The target was ZYRO0C16302p from Zygosaccharomyces, possibly a single domain of it.

Target sequence: MRYEWSLFELHRLIFLEERLTELKELLGSNLNLDKLAINEHTTRIDLLQEHDDSINRFTIFCNAEMRVPMVLCFAGEDQWIQLLCSWLKSQGVIVLPIELDSQAMLSVADEIIGLKSYDTKLIFDVTTTDRNLRKLELEVDKESFQRLTRELTSHTALQDIIVPYIYQRSGMIIEKLPLTMISFTGAASITHDKIVVSSWSNDTLKKLLEVVQ

Starting antibody Fv, numbered sequentially along each chain: VH: EVQLQESGPSLVKPSQTLSLTCSVTGDSIRGEELSWIRKFPGNKLEYMGYIDYAGGTQYHPSLKSRISITRDTSKNQHYLQLSSVTTEDTATYYCANYFLRYWGEGTLVTVSA VL: DIVLTQSPATLSVTPGDSVSLSCRASQSVGNHLHWYQQKSHESPRLLIKYANQLKSGIPSRFSGSGSGTDFTLSINSVETEDFGMYFCQQSNAHPWTFGGGTKLEIK

Here is the predicted structure of the unmutated complex.
């Protein structure tokens, strides 16, 4: 089963670990806070709300030296994220839903899949007046993907693999087309505002903080 | 509806590495976060550590130099390794979900020469 | 480390008695105190979470109270199936810790 994450930029530092009593009044007494140092400059704060047999999760990645110092990732029932976002705004925090551009989507996707190969689907939104060209769906089968990645070192970006491949097969130059979704069968899908994954990592969370800058 | 089952050798010699597997069934999402607990003779429980949804680990400070908690999410399995064991590591070992609401059956590991 | 002290170590009772088990923390744990039962040859099972919240499926004769440092598990009219070990556990600060347990036994 996959986690579906809603993503937010927080444009001001707030020290949530100093506010746990207030947060329990807002989000309920079953709220737990864990703080983890990821590296010298980056920390992860988890707020875990245990509700009956379910857990609502707020994961906050923080780096005080960045322009967007915090990214909030949420998985759970919408009422709780709305309460937290309203409270943050009342504290003077600018809270914006993340909108990943095409390059950010590809960078996050690259971090999620690593060197593994999948049946891959890309959807582009193409602007035309013709009913035939509202969207463009492209597929790269796992075997083709695997062949392309087998010849590479670990530093090659996903875009540098897929763009030439599609040009070679179709003559299409997709580099400037607006990507709306990339999907890896059985593993993940990424859109402008949502990430669905079967497995999450601190490296992916760190990449999210990087791409929103 | 989550079911947890520990497995591994019941006898380990001093100085060797204790290795246990926890198999998770019923709900694979909840199986990504797991805690290990042990119960010593005399009914003393010790929280050993956990692995979280993002692969981060935290360990009891007294075990930090000897413990490793890992997982294979494709198999829904978690692994405990405890190195350089002594007879003081003789205990029943349990896996449990993160908040300790669901526990495995436990497996007795005896450390004896 | 937060030390949880349970008392008494052993409590001998007749079925039908009402009992209270104590757990005292060395520093405040807020409401992050949980109670478990472990019968002979069984794994621990959760009774009470967050000091006073009865887990679904646990008989209503069990209840919990307290906050901060002093906590009580109460069993109203003990039944024969209730004999065994009882542990408190705190989740306020890592490392999470357990109390030493109270053995509830038949007199």
């Amino acid at each position: 089963m996959r986690y579906e994450w809603s993503l937010f930029e927080l444009h001001r530092l707030i020290f949530l670990e100093e506010r746990l009593t207030e947060l329990k009044e807002l989000l309920g007494s079953n709220l737990n806070l864990d703080k983890l140092a990821i590296n010298e400059h980056t920390t992860r704060i988890d707020l875990l709300q245990e509700h009956d047999d379910s857990i609502n999760r707020f994961t906050i990645f923080c780096n005080a030296e960045m322009r967007v110092p915090m990214v909030l990732c949420f998985a759970g029932e919408d009422q709780w994220i709305q309460l937290l976002c309203s409270w943050l705004k009342s504290q003077g925090v600018i809270v914006l839903p993340i909108e990943l551009d095409s390059q950010a989507m590809l960078s996050v996707a690259d971090e999620i899949i690593g060197l593994k190969s999948y049946d891959t689907k890309l959807i582009f939104d193409v602007t035309t007046t013709d009913r035939n060209l509202r969207k463009l769906e492209l597929e790269v089968d796992k075997e083709s993907f695997q062949r392309l990645t087998r010849e590479l070192t670990s530093h090659t970006a996903l875009q540098d693999i897929i763009v030439p491949y599609i040009y070679q097969r179709s003559g299409m130059i997709i580099e400037k087309l607006p990507l709306t979704m990339i999907s890896f069968t059985g593993a993940a899908s990424i859109t402008h505002d949502k990430i669905v994954v079967s497995s999450w990592s601190n490296d992916t969370l760190k990449k999210l903080l990087e791409v929103v800058q | 509806e989550v079911q947890l089952q520990e497995s591994g050798p019941s006898l380990v010699k001093p100085s060797q590495t204790l290795s246990l597997t926890c198999s998770v069934t019923g709900d694979s999402i909840r199986g990504e976060e797991l805690s290990w607990i042990r119960k010593f003779p005399g009914n003393k429980l010790e929280y050993m550590g956990y692995i979280d949804y993002a692969g981060g680990t935290q360990y009891h400070p007294s075990l930090k130099s000897r413990i490793s908690i890992t997982r294979d999410t494709s198999k829904n399995q978690h692994y405990l390794q405890l190195s350089s064991v002594t007879t003081e590591d003789t205990a029943t070992y349990y896996c449990a979900n993160y908040f300790l609401r669901y526990w495995g059956e436990g497996t007795l590991v005896t450390v004896s020469a | 480390d937060i030390v949880l002290t349970q008392s008494p170590a052993t409590l001998s009772v007749t079925p039908g008695d009402s009992v209270s088990l104590s757990c005292r923390a060395s520093q405040s744990v807020g409401n992050h105190l949980h109670w478990y039962q472990q019968k002979s040859h069984e794994s621990p099972r959760l009774l009470i979470k967050y000091a006073n919240q009865l887990k679904s499926g646990i008989p209503s004769r069990f209840s919990g109270s307290g906050s901060g440092t002093d906590f009580t598990l109460s069993i109203n009219s003990v039944e024969t199936e209730d004999f065994g070990m009882y542990f408190c556990q705190q989740s306020n600060a890592h490392p999470w810790t357990f109390g030493g347990g109270t053995k509830l036994e038949i007199k």

All structures and changes in binding described here were computed, not measured.

With heavy-chain E33→D + G56→S, predicted binding came out stronger than for the starting sequence. In CDR-H1, the shorter aspartate kept the salt bridge to target R57. In CDR-H2, serine hydrogen-bonded to target N202, which glycine had only grazed. Heavy-chain R71 and T73 also gained contacts, while light-chain N31 and H32 lost hydrogen bonds. Neither mutation could be credited alone, and the pair became the parent sequence, the best design so far.

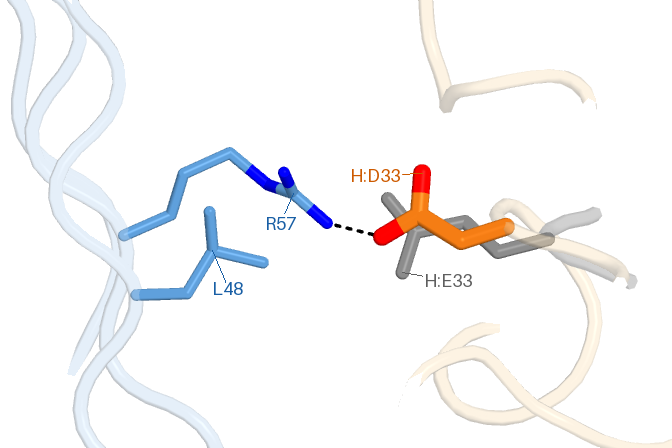
Heavy-chain E33→D beside target L48 and R57, with the old side chain gray, the new one orange and target residues blue. The close-ups each come from a single predicted structure, whose polar contacts are dashed; the text follows the consensus of the predictions, so the two can differ.

For heavy-chain D52→W, predicted binding deteriorated sharply relative to the parent sequence. This CDR-H2 aspartate had formed a salt bridge with target R44, despite lying near the like-charged target D46. The variant could not be placed reliably, perhaps because tryptophan removed the charge pairing and crowded a polar site.

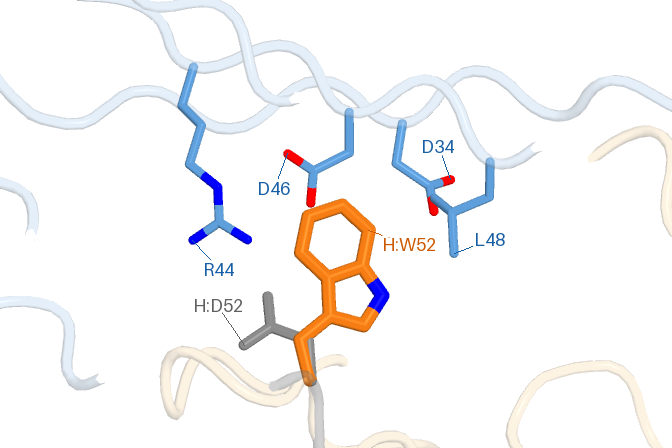
Heavy-chain D52→W, overlaid on the parent pose, near target D34, R44, D46 and L48.

In silico, the affinity of the heavy-chain R30→S + light-chain Y50→K variant fell far below that of the parent sequence. Heavy-chain R30 had only brushed target D53, whereas light-chain Y50, in CDR-L2, had rested against target N30 and E50 and hydrogen-bonded to the latter. No dependable complex emerged. Losing the aromatic ring seemed the likelier cause, though it was not tested alone.

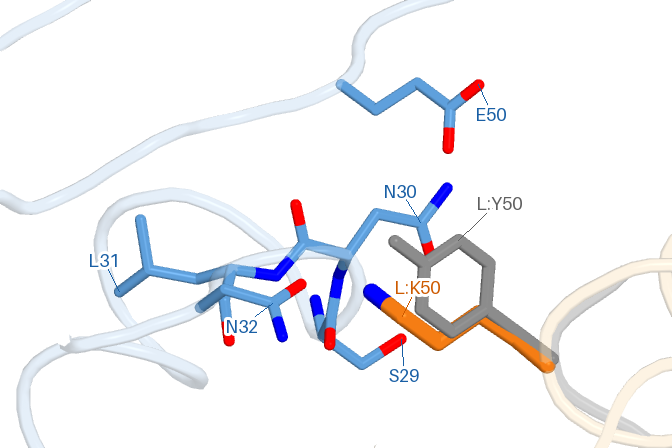
Light-chain Y50→K, overlaid on the parent pose, near target N30, N32 and E50.

The predicted affinity of the heavy-chain Y98→R variant came out ahead of the parent sequence. At this CDR-H3 position, a hydrogen bond to target D34 became a salt bridge, and contact with target L48 survived. Light-chain N31 and H32 also gained hydrogen bonds. Arginine's long stem and charged tip apparently suited a leucine beside an acid, outweighing any repulsion from target R57. The mutation was carried forward.

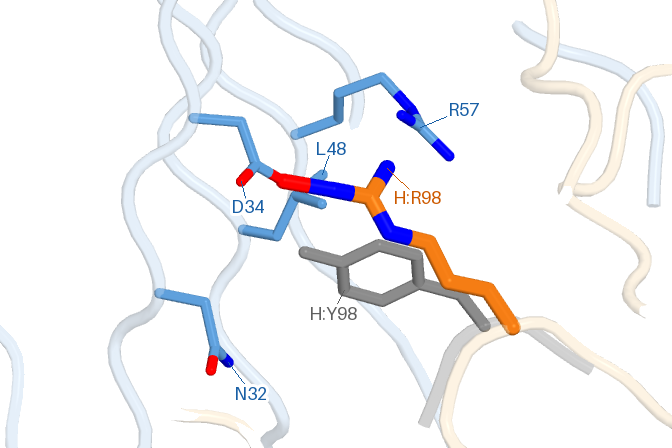
Heavy-chain Y98→R beside target D34, L48 and R57.

With heavy-chain I29→L + A54→H, modelled binding was about equal to that of the parent sequence. Leucine traded a faint touch on target M1 for packing against target Y3. In place of alanine's backbone hydrogen bond to target N202, histidine nestled among target W5, R44, T59, W200 and L205, bonding to T59 and the W200 backbone. However, heavy-chain Y53 exchanged its bond to target T59 for others, and heavy-chain R71 and T73 lost contacts. Gains and losses may have cancelled, and the pair was not kept.

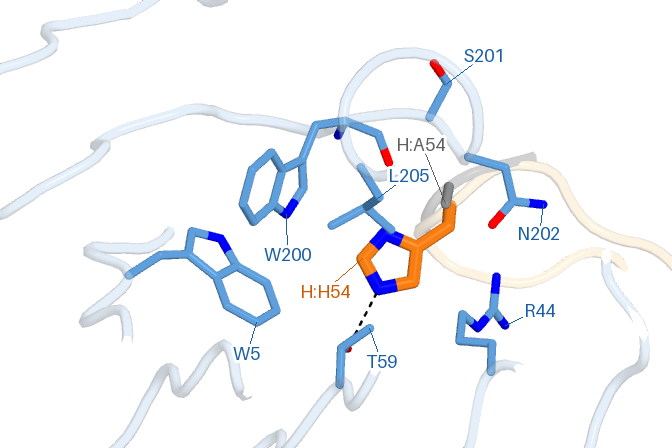
Heavy-chain A54→H among target W5, R44, T59, W200 and L205.

For heavy-chain A54→H + light-chain N31→V, predicted binding dropped steeply relative to the parent sequence, with no reliable placement. In CDR-L1, N31 had hydrogen-bonded to target K24 and the backbone of target S29, which a valine side chain cannot do. Since the histidine had been tolerated in the previous variant, the valine was the stronger suspect.

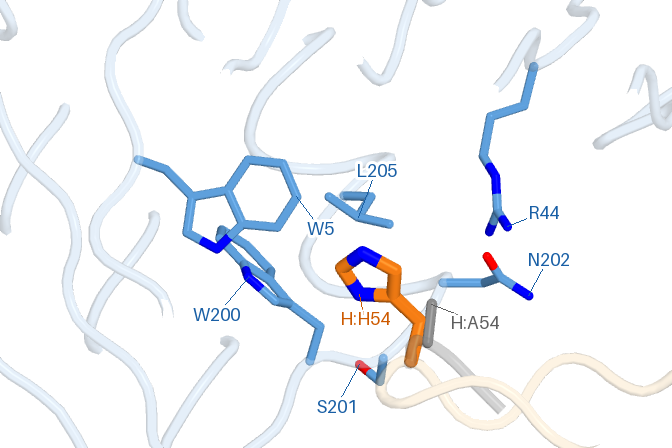
Heavy-chain A54→H, overlaid on the parent pose, near target W5, R44, W200 and N202.

In silico, the affinity of the heavy-chain G31→N + E32→K + R98→M variant declined greatly from that of the parent sequence, and its position on the target was uncertain. Both CDR-H1 residues had only skimmed target Y3. Methionine could not reproduce the salt bridge from heavy-chain R98 to target D34, but the charge reversal at position 32 might also have mattered.

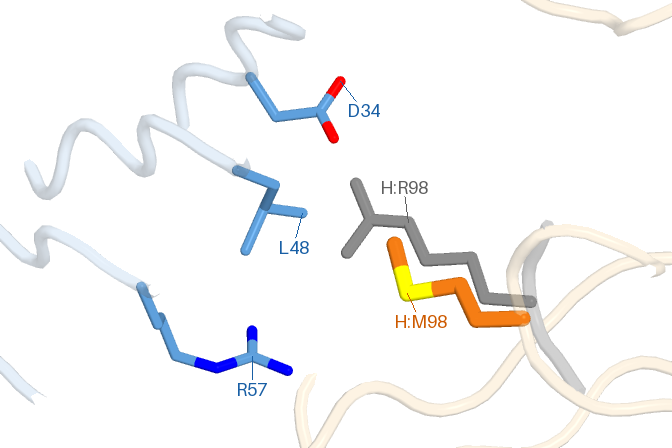
Heavy-chain R98→M, overlaid on the parent pose, near target D34, L48 and R57.

The computed affinity of the heavy-chain R30→P variant came out even with the parent sequence. Arginine had lightly touched target S198, and proline lightly touched S198 and S199, suggesting that the charge contributed little. Light-chain K49 gained a salt bridge to target E50, while heavy-chain F99 lost contact with that residue. The parent sequence was retained.

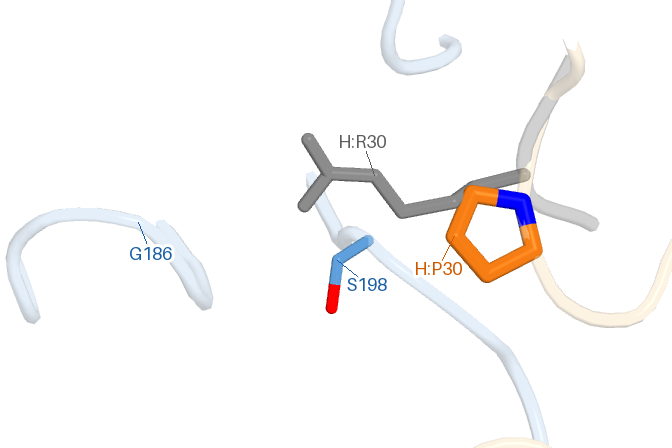
Heavy-chain R30→P near target G186 and S198.

With heavy-chain Y53→A + R98→Y + F99→W, predicted binding was far weaker than for the parent sequence, and no convincing complex formed. Heavy-chain Y53 had lain against target W5, R44, R57 and W200 and hydrogen-bonded to T59, a surface alanine could not cover. The variant also gave up the salt bridge to target D34 and enlarged heavy-chain F99, which had fitted against target N32, L48, E50 and I55. Any of these could have contributed.

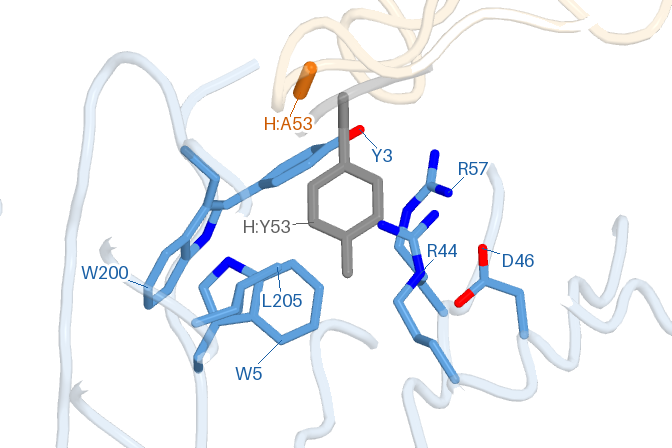
Heavy-chain Y53→A, overlaid on the parent pose, near target W5, R44, R57 and W200.

For heavy-chain S56→G + light-chain H94→R, modelled binding deteriorated relative to the parent sequence. Glycine forfeited the hydrogen bond to target N202, while in CDR-L3 arginine turned a hydrogen bond with target D34 into a salt bridge. Since heavy-chain R98 already paired with that acid, another positive charge may have added too little to offset the lost serine.

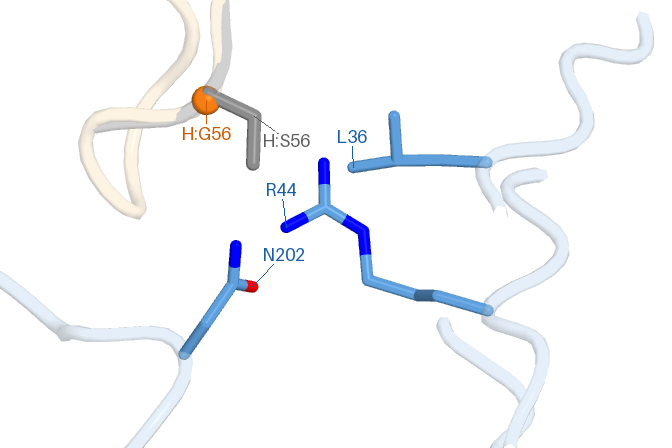
Heavy-chain S56→G near target L36, R44 and N202.

In silico, the affinity of the light-chain H32→I + K49→R variant declined sharply relative to the parent sequence. Histidine had packed against and hydrogen-bonded to target K24 and N32, also bonding to the L31 backbone, whereas isoleucine scarcely reached K24 and L31. At framework position 49, a salt bridge to target E50 replaced a bond to the target D52 backbone. The new ion pair apparently could not repay the loss of histidine's polar network.

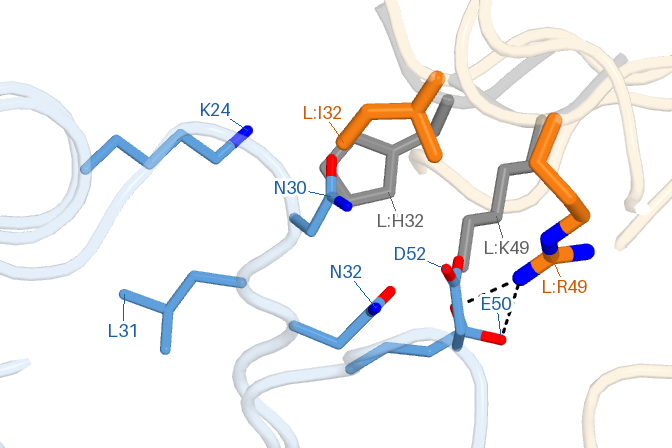
Light-chain H32→I + K49→R near target K24, L31, N32, E50 and D52.

The predicted affinity of the heavy-chain D52→W + light-chain S91→Y + H94→M variant came out far behind the parent sequence, without a trustworthy pose. Light-chain S91 had only grazed target N32, and methionine could not replace the bond from light-chain H94 to target D34. Heavy-chain D52→W, which removed the bridge to target R44, had caused a similar drop alone, so little could be learned about the other mutations.

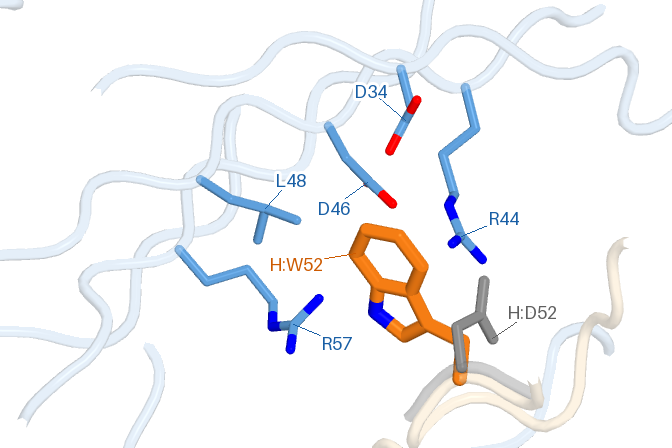
Heavy-chain D52→W, overlaid on the parent pose, near target D34, R44, D46 and R57.

With heavy-chain R30→P + A54→H + Q58→R, predicted binding came out stronger than for the parent sequence. Proline now sat against target S198. Histidine again lodged by target R44, T59, W200 and L205, with the same hydrogen bonds as before. Arginine just reached target D34 and K35, where glutamine had made no steady contact. Heavy-chain E32 gained a salt bridge to target R57, heavy-chain Y53 switched its bonding from target T59 to the V197 and S198 backbone, and heavy-chain R71 and T73 lost contacts. Neither proline nor histidine had produced a gain in earlier variants, so the benefit may have depended on the combination. All three were carried forward.

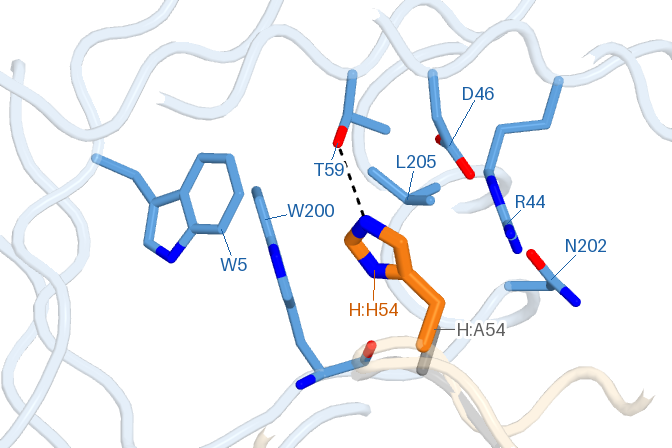
Heavy-chain A54→H among target R44, T59, W200 and L205.

For heavy-chain S56→N, computed binding weakened relative to the parent sequence. Asparagine kept serine's hydrogen bonds to target R44 and N202 and added contact with target L36, so the contacts did not explain the decline.

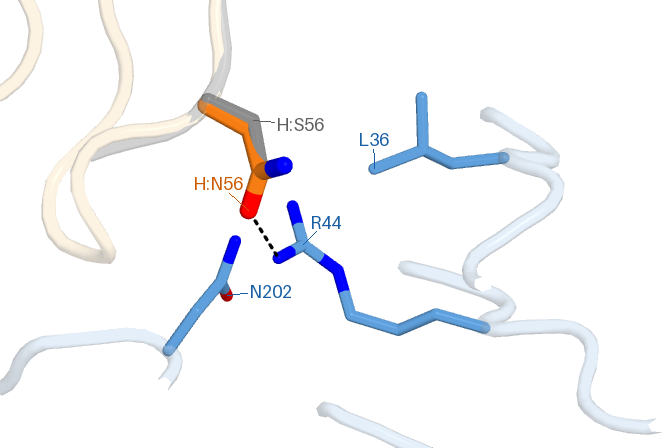
Heavy-chain S56→N beside target L36, R44 and N202.

In silico, the affinity of the heavy-chain E32→I variant declined relative to the parent sequence. Glutamate had leaned on and hydrogen-bonded to target Y3 while pairing with target R57. Isoleucine made no lasting contact, and heavy-chain I29 lost its hold on target M1 and Y3, suggesting that the acid also steadied its loop.

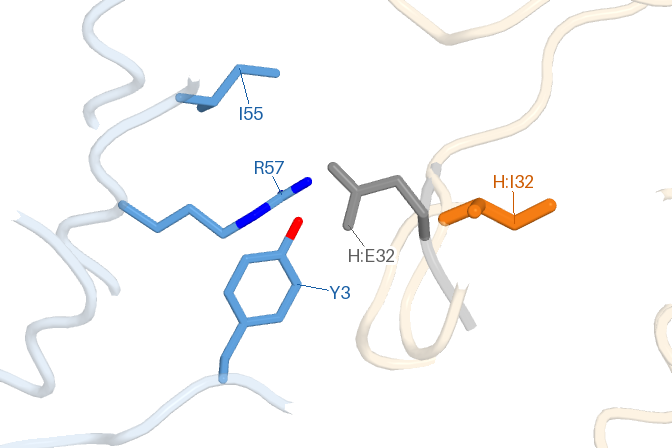
Heavy-chain E32→I near target Y3, I55 and R57.

The modelled affinity of the heavy-chain D33→E + H54→A variant came out behind the parent sequence. Glutamate preserved the bridge to target R57, but heavy-chain E32 lost its own. Alanine touched only target W200 and S201, and heavy-chain Y53 reclaimed target T59 while losing target Y3. The smaller footprint at position 54 was a plausible cause, though the two reversions were not separated.

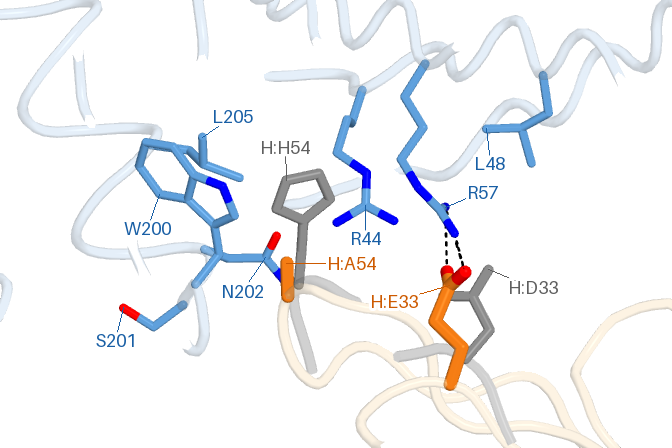
Heavy-chain D33→E + H54→A near target R44, R57, W200 and S201.

With heavy-chain D33→V, predicted binding was far weaker than for the parent sequence, and the variant could not be positioned with confidence. Aspartate and glutamate had both paired with target R57, so the negative charge was probably what this position required.

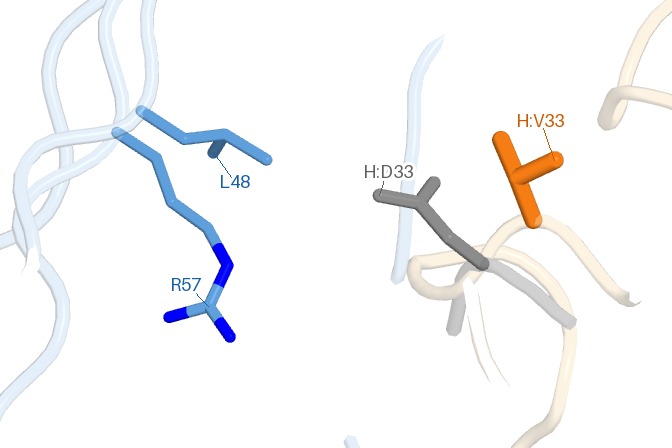
Heavy-chain D33→V near target L48 and R57.

The best design overall carried heavy-chain R30→P + E33→D + A54→H + G56→S + Q58→R + Y98→R, with the light chain unchanged. It was predicted to bind far better than the starting sequence, through a confidently modelled interface.

Final sequence: VH: EVQLQESGPSLVKPSQTLSLTCSVTGDSIPGEDLSWIRKFPGNKLEYMGYIDYHGSTRYHPSLKSRISITRDTSKNQHYLQLSSVTTEDTATYYCANRFLRYWGEGTLVTVSA VL: DIVLTQSPATLSVTPGDSVSLSCRASQSVGNHLHWYQQKSHESPRLLIKYANQLKSGIPSRFSGSGSGTDFTLSINSVETEDFGMYFCQQSNAHPWTFGGGTKLEIK

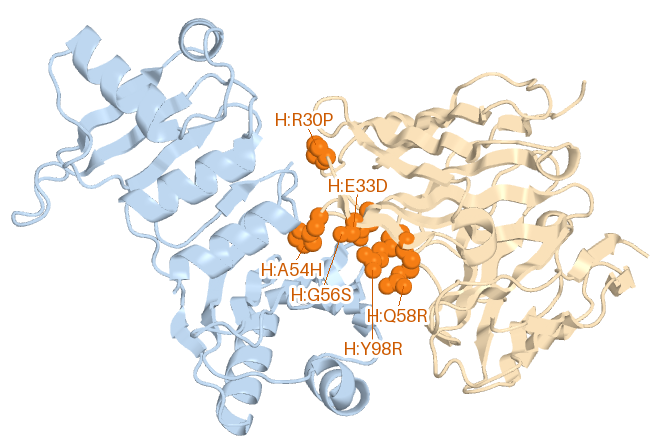
The whole final complex, with the target pale blue, the binder pale orange and side chains that differ from the start as orange spheres.

The predictions favored matching the charges on the target's strands: acids at heavy-chain 32 and 33 for target R57, aspartate at heavy-chain 52 for target R44, and arginine at heavy-chain 98 for target D34. Heavy-chain R101 also paired with target E50, though it was never varied. At heavy-chain 56, serine, bonding to target R44 and N202, was preferred over the larger asparagine.

On evidence from combined mutations only, the predictions also favored rings at heavy-chain Y53 and H54 around target W200, and at heavy-chain F99 against target L48 and I55. The same caveat applied to the hydrogen-bonding light-chain N31, H32 and Y50, which covered target K24, S29 to N32 and E50. The clearest thing to avoid was replacing an interface acid with a hydrophobic side chain. Extra contacts or a new salt bridge did not reliably improve predicted binding, particularly when existing hydrogen bonds were given up.